Shaping a minibinder against a cold-shock protein

Our target is a cold-shock protein from the Terrabacteria group: MLTGVVRRYDAERGFGFIQRDDAGGADVFVHRSAAGDGLVEGDKVEFRLGSGPKGPRAETIRVLEKATGPTAGGAYRPFFRR

Our starting design is a helical minibinder of 70 residues: SLEARIRSVEHSIRATEAYIRMYKMELMRMAAAGEAGSREFRENRQMVIDLKEMLRELKRRLRRLRRMAQ

The predicted pose of the binder on its target:
Amino acid sequence: MLTGVVRRYDAERGFGFIQRDDAGGADVFVHRSAAGDGLVEGDKVEFRLGSGPKGPRAETIRVLEKATGPTAGGAYRPFFRR
Amino acid sequence: SLEARIRSVEHSIRATEAYIRMYKMELMRMAAAGEAGSREFRENRQMVIDLKEMLRELKRRLRRLRRMAQ
């Protein structure tokens, strides 16, 4: 099992990326099918690193700590939307 | 910090680009294997579309953040 922090999660599109704690390497892809009720930016997670023809991806995800603070897990809001 | 937000977006851009490449490679493999009519092929193709949309959005955000950092 690895740990990391959710860098981005687009709930509408159903995927995101986790920043790994153990290296400065590439972020790990996470799909909605593994994200359960959804993830938010800043969540601390534990996960297993899976592999496949589409590259590494996070599996067996468990939220260790929910994002906190004034903008924790803030909704994705493009500035150009009115 | 603004610099930290810029770095976070840059990391997301690199990750998004990498996964676009991996999905495209898988689509090519599936097509060569005669699987282009499959549901999985259509789902993977849709994921490339979605990843490209996220990439465009991330690049716009990066430009805005860099302008704010001037």

The site is a strand surface where the target's F15, F17 and F29 form an aromatic patch. Around it lie the target's positively charged R7, R8 and R13, and a loop running through P53, K54, G55 and P56. The binder's first helix reaches from R7 across the patch to that loop, while its second helix covers F15 and runs past R13.

Every structure and outcome here is computed by a model, so take each as plausible but untested. Each variant is built on the best design so far, which we call the baseline, and is compared with it.

We begin with M22->W, which is predicted to diminish binding greatly. The binder's M22, on the first helix, lies against the target's K54 and G55. Tryptophan keeps those contacts and adds P53, but the binder's Y23 and N44 lose their hold on K54, and its E26 leaves P53. The rigid ring probably disturbs a loop that flexible methionine can follow.

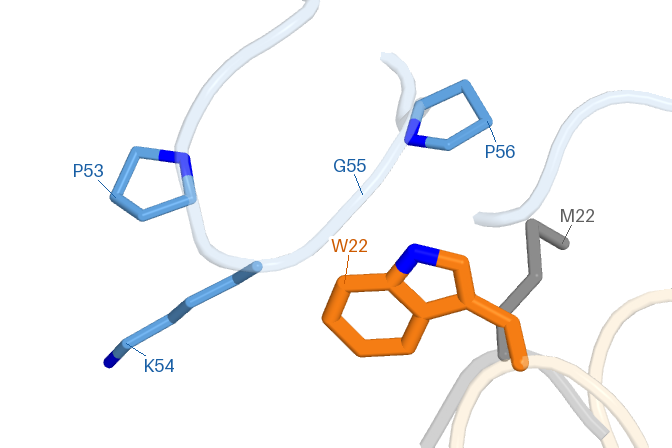
M22->W beside the target's P53, K54, G55 and P56, with the old side chain in gray, the new one in orange and target residues in blue. Here and below, any dashes link polar atoms that lie close in one sampled model; only those that persist from model to model count as bonds in the text.

Y19->F comes out far behind in the prediction. The binder's Y19 rests on the target's F17, F29 and P56 and hydrogen-bonds to the backbone of P56. With phenylalanine, the model cannot place the binder reliably. Only the hydroxyl has been removed, which suggests that its hydrogen bond anchors the ring.

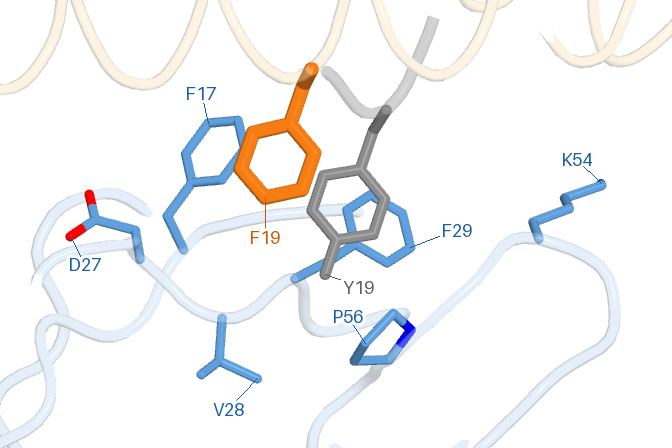
Y19->F among the target's F17, F29 and P56.

With Y19->S + Y23->M, the modelled interaction gets much weaker, and the binder's placement is uncertain. Serine is too short to fill the space Y19 occupies. One turn along, methionine replaces a ring that touches the target's K54 and hydrogen-bonds to its R57. The change at position 19 could be enough, though we cannot separate the two.

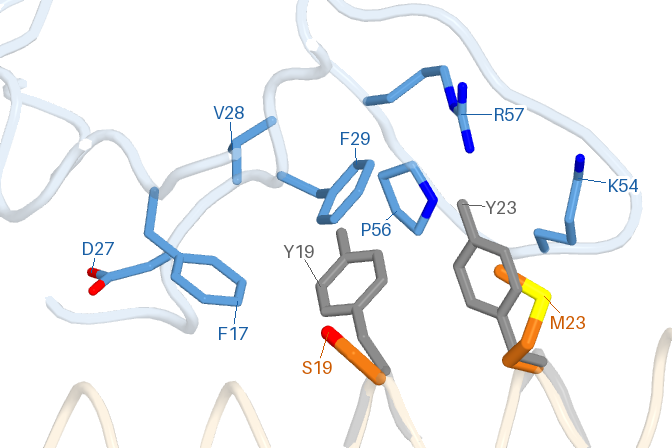
Y19->S + Y23->M laid onto the earlier design's pose, near the target's F17, F29, K54 and R57.

E26->V + M54->N is expected to be a far weaker binder. In the baseline, the binder's E26 lies along the target's P53 and K54, and its M54, on the second helix, covers F15. No dependable pose emerges for the variant. Valine gives up reach and charge beside a lysine, and asparagine offers little nonpolar surface to a phenylalanine, so either could be responsible.

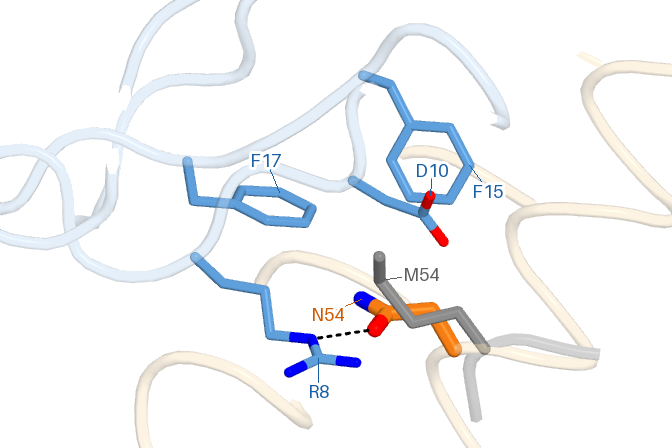
M54->N near the target's R8, D10, F15 and F17.

E57->M is predicted to be damaging. The binder's E57 forms a salt bridge with the target's R13, whereas methionine finds no lasting partner. The binder's M54 does gain contact with F17, but that apparently fails to make up for removing a negative charge beside the arginine.

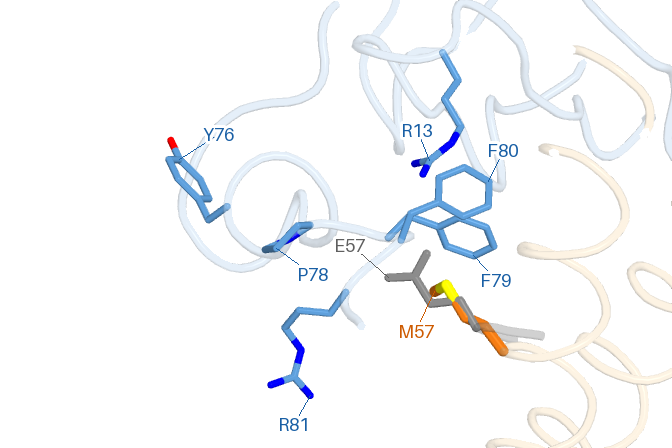
E57->M with the target's R13 and nearby residues, including Y76 and F80.

M47->Q + E53->W is predicted to boost binding. Methionine at binder position 47 touches the target's F15 and F29, and glutamine keeps only F29. At position 53, tryptophan trades a salt bridge with the target's R13 for packing against it, as aromatic rings often do with arginine. The binder's M54 gains F17, while its E57 loses the bridge to R13, so that bridge is evidently not indispensable. We cannot say which mutation helps, and both enter the baseline.

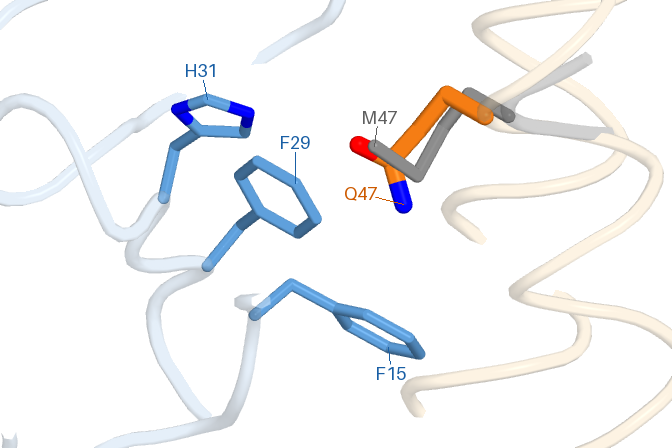
M47->Q beside the target's F15, F29 and H31.

For S12->D + N44->T, the prediction is a large loss of binding. The binder's S12 hydrogen-bonds to the target's R8. Aspartate forms salt bridges with R7 and R8, but also sits near the target's negative D27. Threonine, on the second helix, loses the hydrogen bond and packing that N44 has with K54. The first helix shifts its contacts too: A15 leaves the target's F17, and M22 and E26 leave K54. The new salt bridges seem poor compensation for that loosened grip.

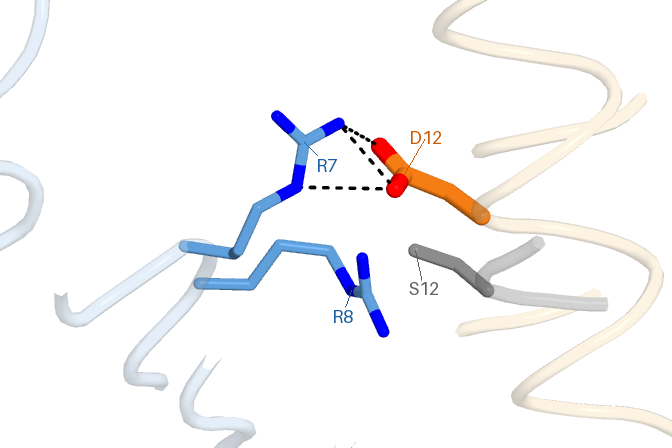
S12->D facing the target's R7 and R8.

Y23->F comes out ahead in the prediction. The binder's tyrosine lies against the target's K54 and, in the starting design, hydrogen-bonds to R57. Phenylalanine has no such bond, but keeps K54 and gains F29. Without the hydroxyl, the ring may settle more easily against the aromatic patch. The same chemical change thus has opposite effects at positions 19 and 23, and F23 joins the baseline.

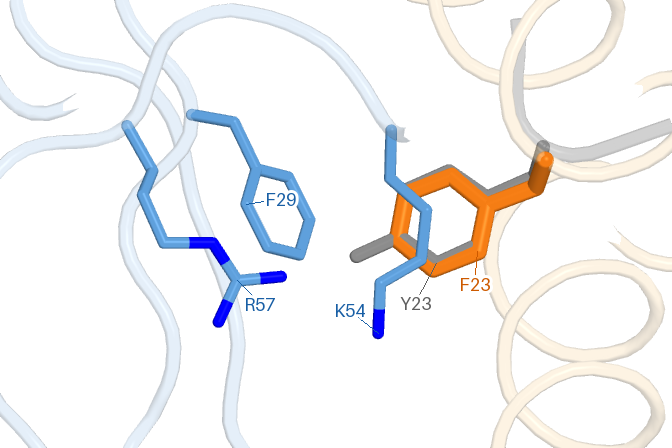
Y23->F among the target's F29, K54 and R57.

D50->E + M54->Q is predicted to be very damaging, and leaves the model unsure where the binder sits. In the baseline, the binder's D50 touches the target's F15 and forms a salt bridge with R13, while M54 covers F15 and F17. Glutamate keeps the charge but lengthens the side chain, and glutamine brings a polar amide to the patch. A polar residue at position 54 again accompanies a large loss, though again with a second mutation.

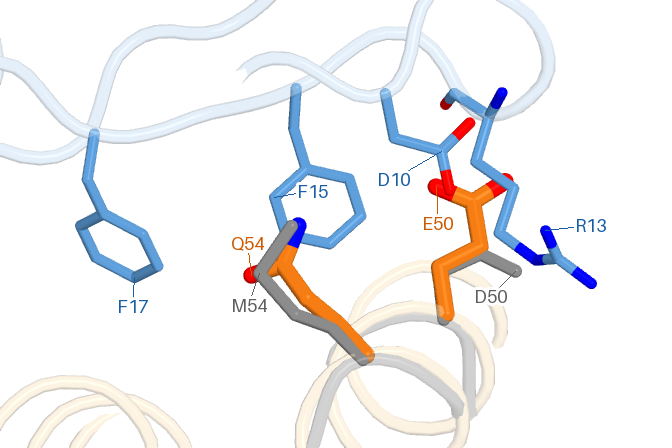
M54->Q + D50->E laid onto the earlier design's pose, near the target's D10, R13, F15 and F17.

With V9->A + L58->H, the modelled interaction weakens sharply, and no trustworthy pose remains. The binder's V9 only grazes the target's R8, while its L58 rests against that arginine. Shrinking one nonpolar side chain and making the other polar may remove support for R8, or loosen the packing between the binder's own helices.

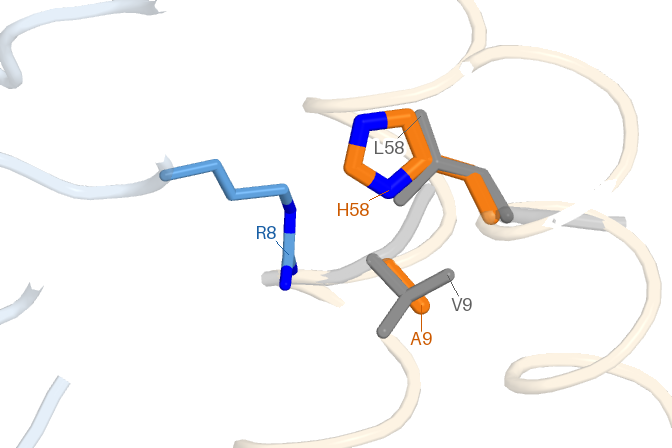
L58->H + V9->A laid onto the earlier design's pose, beside the target's R8.

Y19->L + L51->Y falls far behind in the prediction, with no well-defined placement. Leucine lacks the ring and hydroxyl with which the binder's Y19 engages the target's F17, F29, G55 and P56. Tyrosine adds bulk and a polar tip where the binder's L51 meets F15 and F17. The result fits a need for tyrosine at position 19, but does not isolate it.

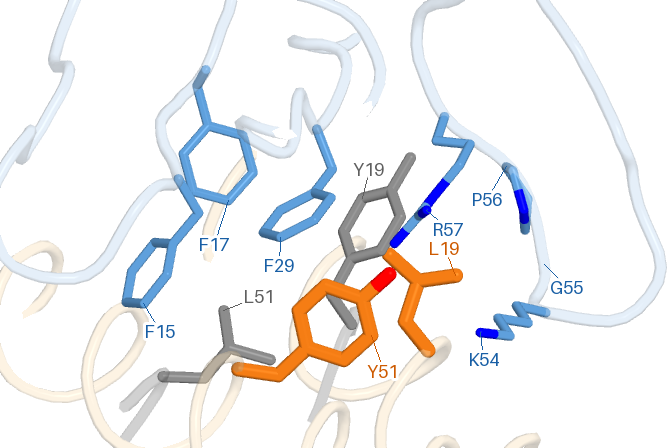
Y19->L + L51->Y near the target's F15, F17, F29 and P56.

S12->Y + L51->F is predicted to be tolerated, with essentially no change in binding. The binder's S12 now only brushes the target's R7, R8 and D27. Tyrosine lies against these and F17, and hydrogen-bonds to D27. Phenylalanine at position 51 keeps F15 and exchanges F17 for F29. The binder's S8 gains a hydrogen bond to the target's R8, but its T16 leaves F17 and its L58 leaves R8. Gains and losses may cancel, and the baseline stays as it is.

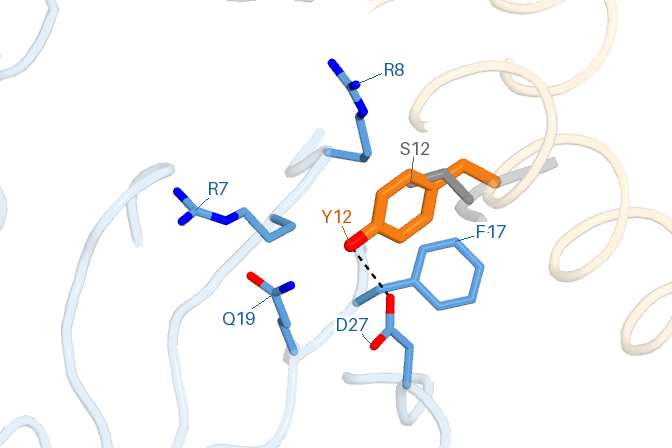
S12->Y among the target's R7, R8, F17 and D27.

N44->E is expected to be a weaker binder. The binder's asparagine touches the target's K54 and hydrogen-bonds to it. Glutamate still touches the lysine and forms a salt bridge, which sounds attractive, so the contacts alone do not explain the loss. Perhaps the neutral amide fits better, or costs less to pull away from water.

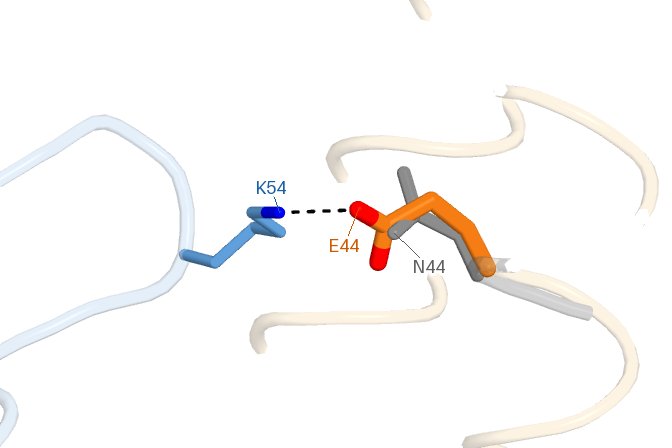
N44->E beside the target's K54.

V9->E + E40->H is predicted to diminish binding severely. The binder's V9 and E40 make only glancing contact with the target's R8 and K54, respectively, and neither replacement holds a steady contact. Such small changes in contact do not account for so large an effect. Altered charge or helix packing might.

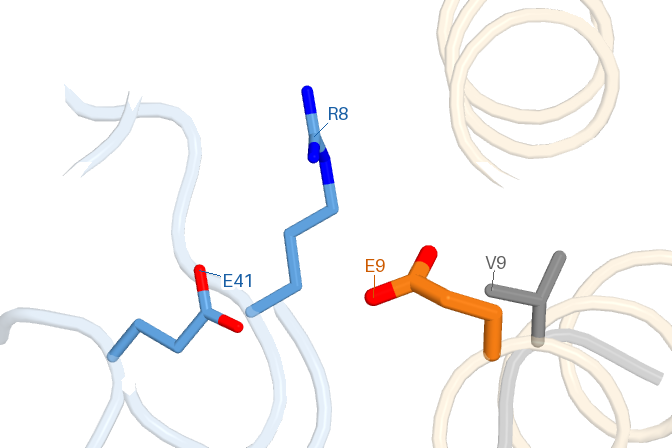
V9->E near the target's R8 and E41.

With A15->E + E26->D, the modelled interaction becomes far weaker and the pose is unresolved. The binder's small A15 sits against the target's F17, where glutamate would add bulk and charge close to the target's D27. Aspartate at position 26 keeps its charge but has less reach toward P53 and K54. Both are plausible costs.

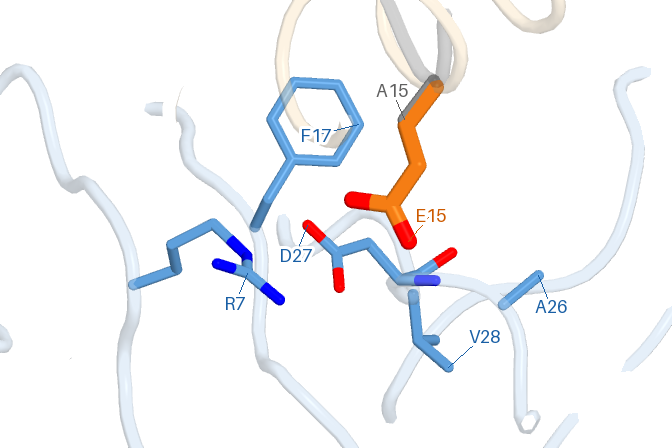
A15->E laid onto the earlier design's pose, near the target's R7, F17 and D27.

S8->T + M22->F comes out well behind, by a large predicted margin, and the model finds no convincing placement. The binder's S8 hydrogen-bonds to the target's R7. Threonine retains a hydroxyl, but its branch is less comfortable in a helix. Phenylalanine puts a rigid ring where M22 meets the target's K54 and G55, echoing the tryptophan result, although threonine may share the blame.

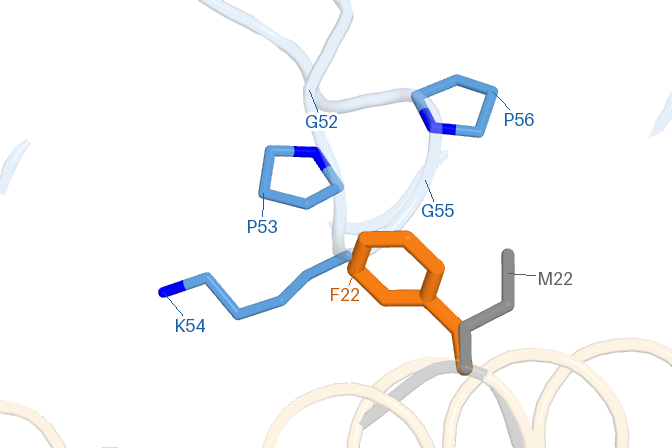
M22->F laid onto the earlier design's pose, against the target's loop from G52 to P56.

W53->E + R61->Q is predicted to be advantageous. Binder position 53 returns to glutamate, which still lies against the target's R13 and restores the salt bridge. The binder's R61 sits near the target's R8, positive against positive, whereas neutral glutamine just skims R8 and F80. The binder's E57 regains its bridge to R13, despite nearing the target's D10, and M22 gains P56. Meanwhile D50 loses its bridge to R13 and L51 leaves F17. Better charge matching is a reasonable explanation, with neither mutation isolated. Both pass into the baseline.

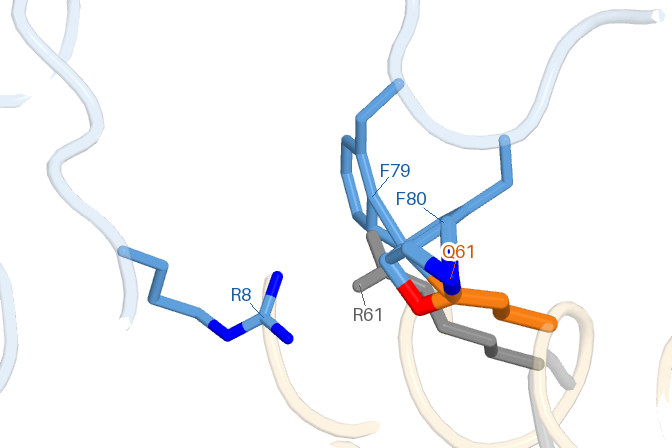
R61->Q near the target's R8, F79 and F80.

A15->G + Q47->W is expected to be a much weaker binder, and its position on the target is in doubt. Glycine removes the methyl group with which the binder's A15 touches the target's F17 and D27, and it tends to destabilize helices. Tryptophan may be too large for the spot where Q47 meets F29. Neither mutation is kept.

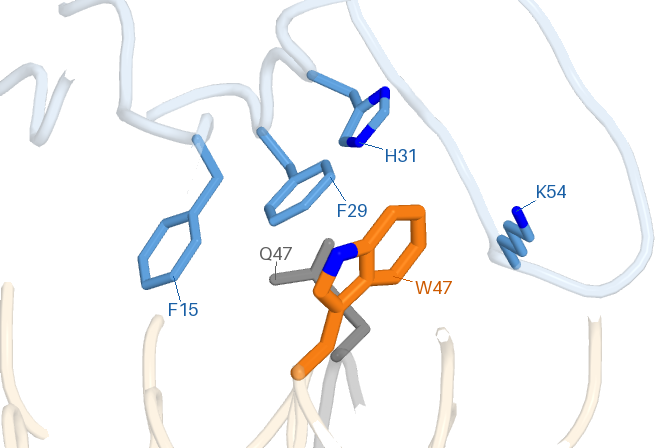
Q47->W near the target's F15, F29, H31 and K54.

The best design therefore carries Y23->F + M47->Q + R61->Q, with position 53 back at its original glutamate. It comes out far ahead of the start in the prediction, and its interface is modelled with confidence.

Its sequence is: SLEARIRSVEHSIRATEAYIRMFKMELMRMAAAGEAGSREFRENRQQVIDLKEMLRELKRQLRRLRRMAQ

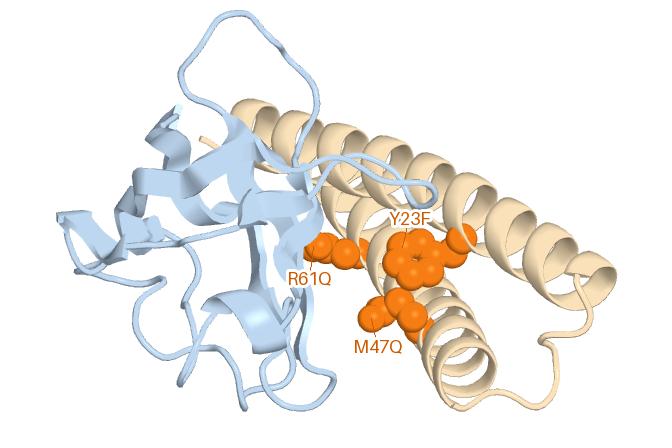
The whole final complex, with the target in pale blue, the binder in pale orange and the side chains that differ from the start as orange spheres.

So what does this target want? The predictions favor covering its aromatic patch with closely fitted side chains. The binder's Y19 is central, with its ring on the target's F17, F29 and P56 and hydrogen bonds to the backbone of F29 and P56. Position 23 does better as phenylalanine, reaching F29 and K54. Alanine at 15, leucine at 51, methionine at 54 and glutamine at 47 continue the cover, though the evidence for these comes from paired mutations.

Along the target's K54 loop, the predictions favor flexible methionine at binder position 22, neutral asparagine at 44 and, less certainly, the full length of glutamate at 26. Near the target's arginines, they favor glutamates at binder positions 53 and 57 facing R13, with leucine at 58 and a neutral residue at 61 beside R8.

They argue against removing the hydroxyl of Y19 or placing a large ring at 22, and more tentatively against polar residues at 54 or replacing A15 or V9. Finally, an added salt bridge is no guarantee on this surface: the variants that introduce one at position 12 or 44 both come out behind in the prediction.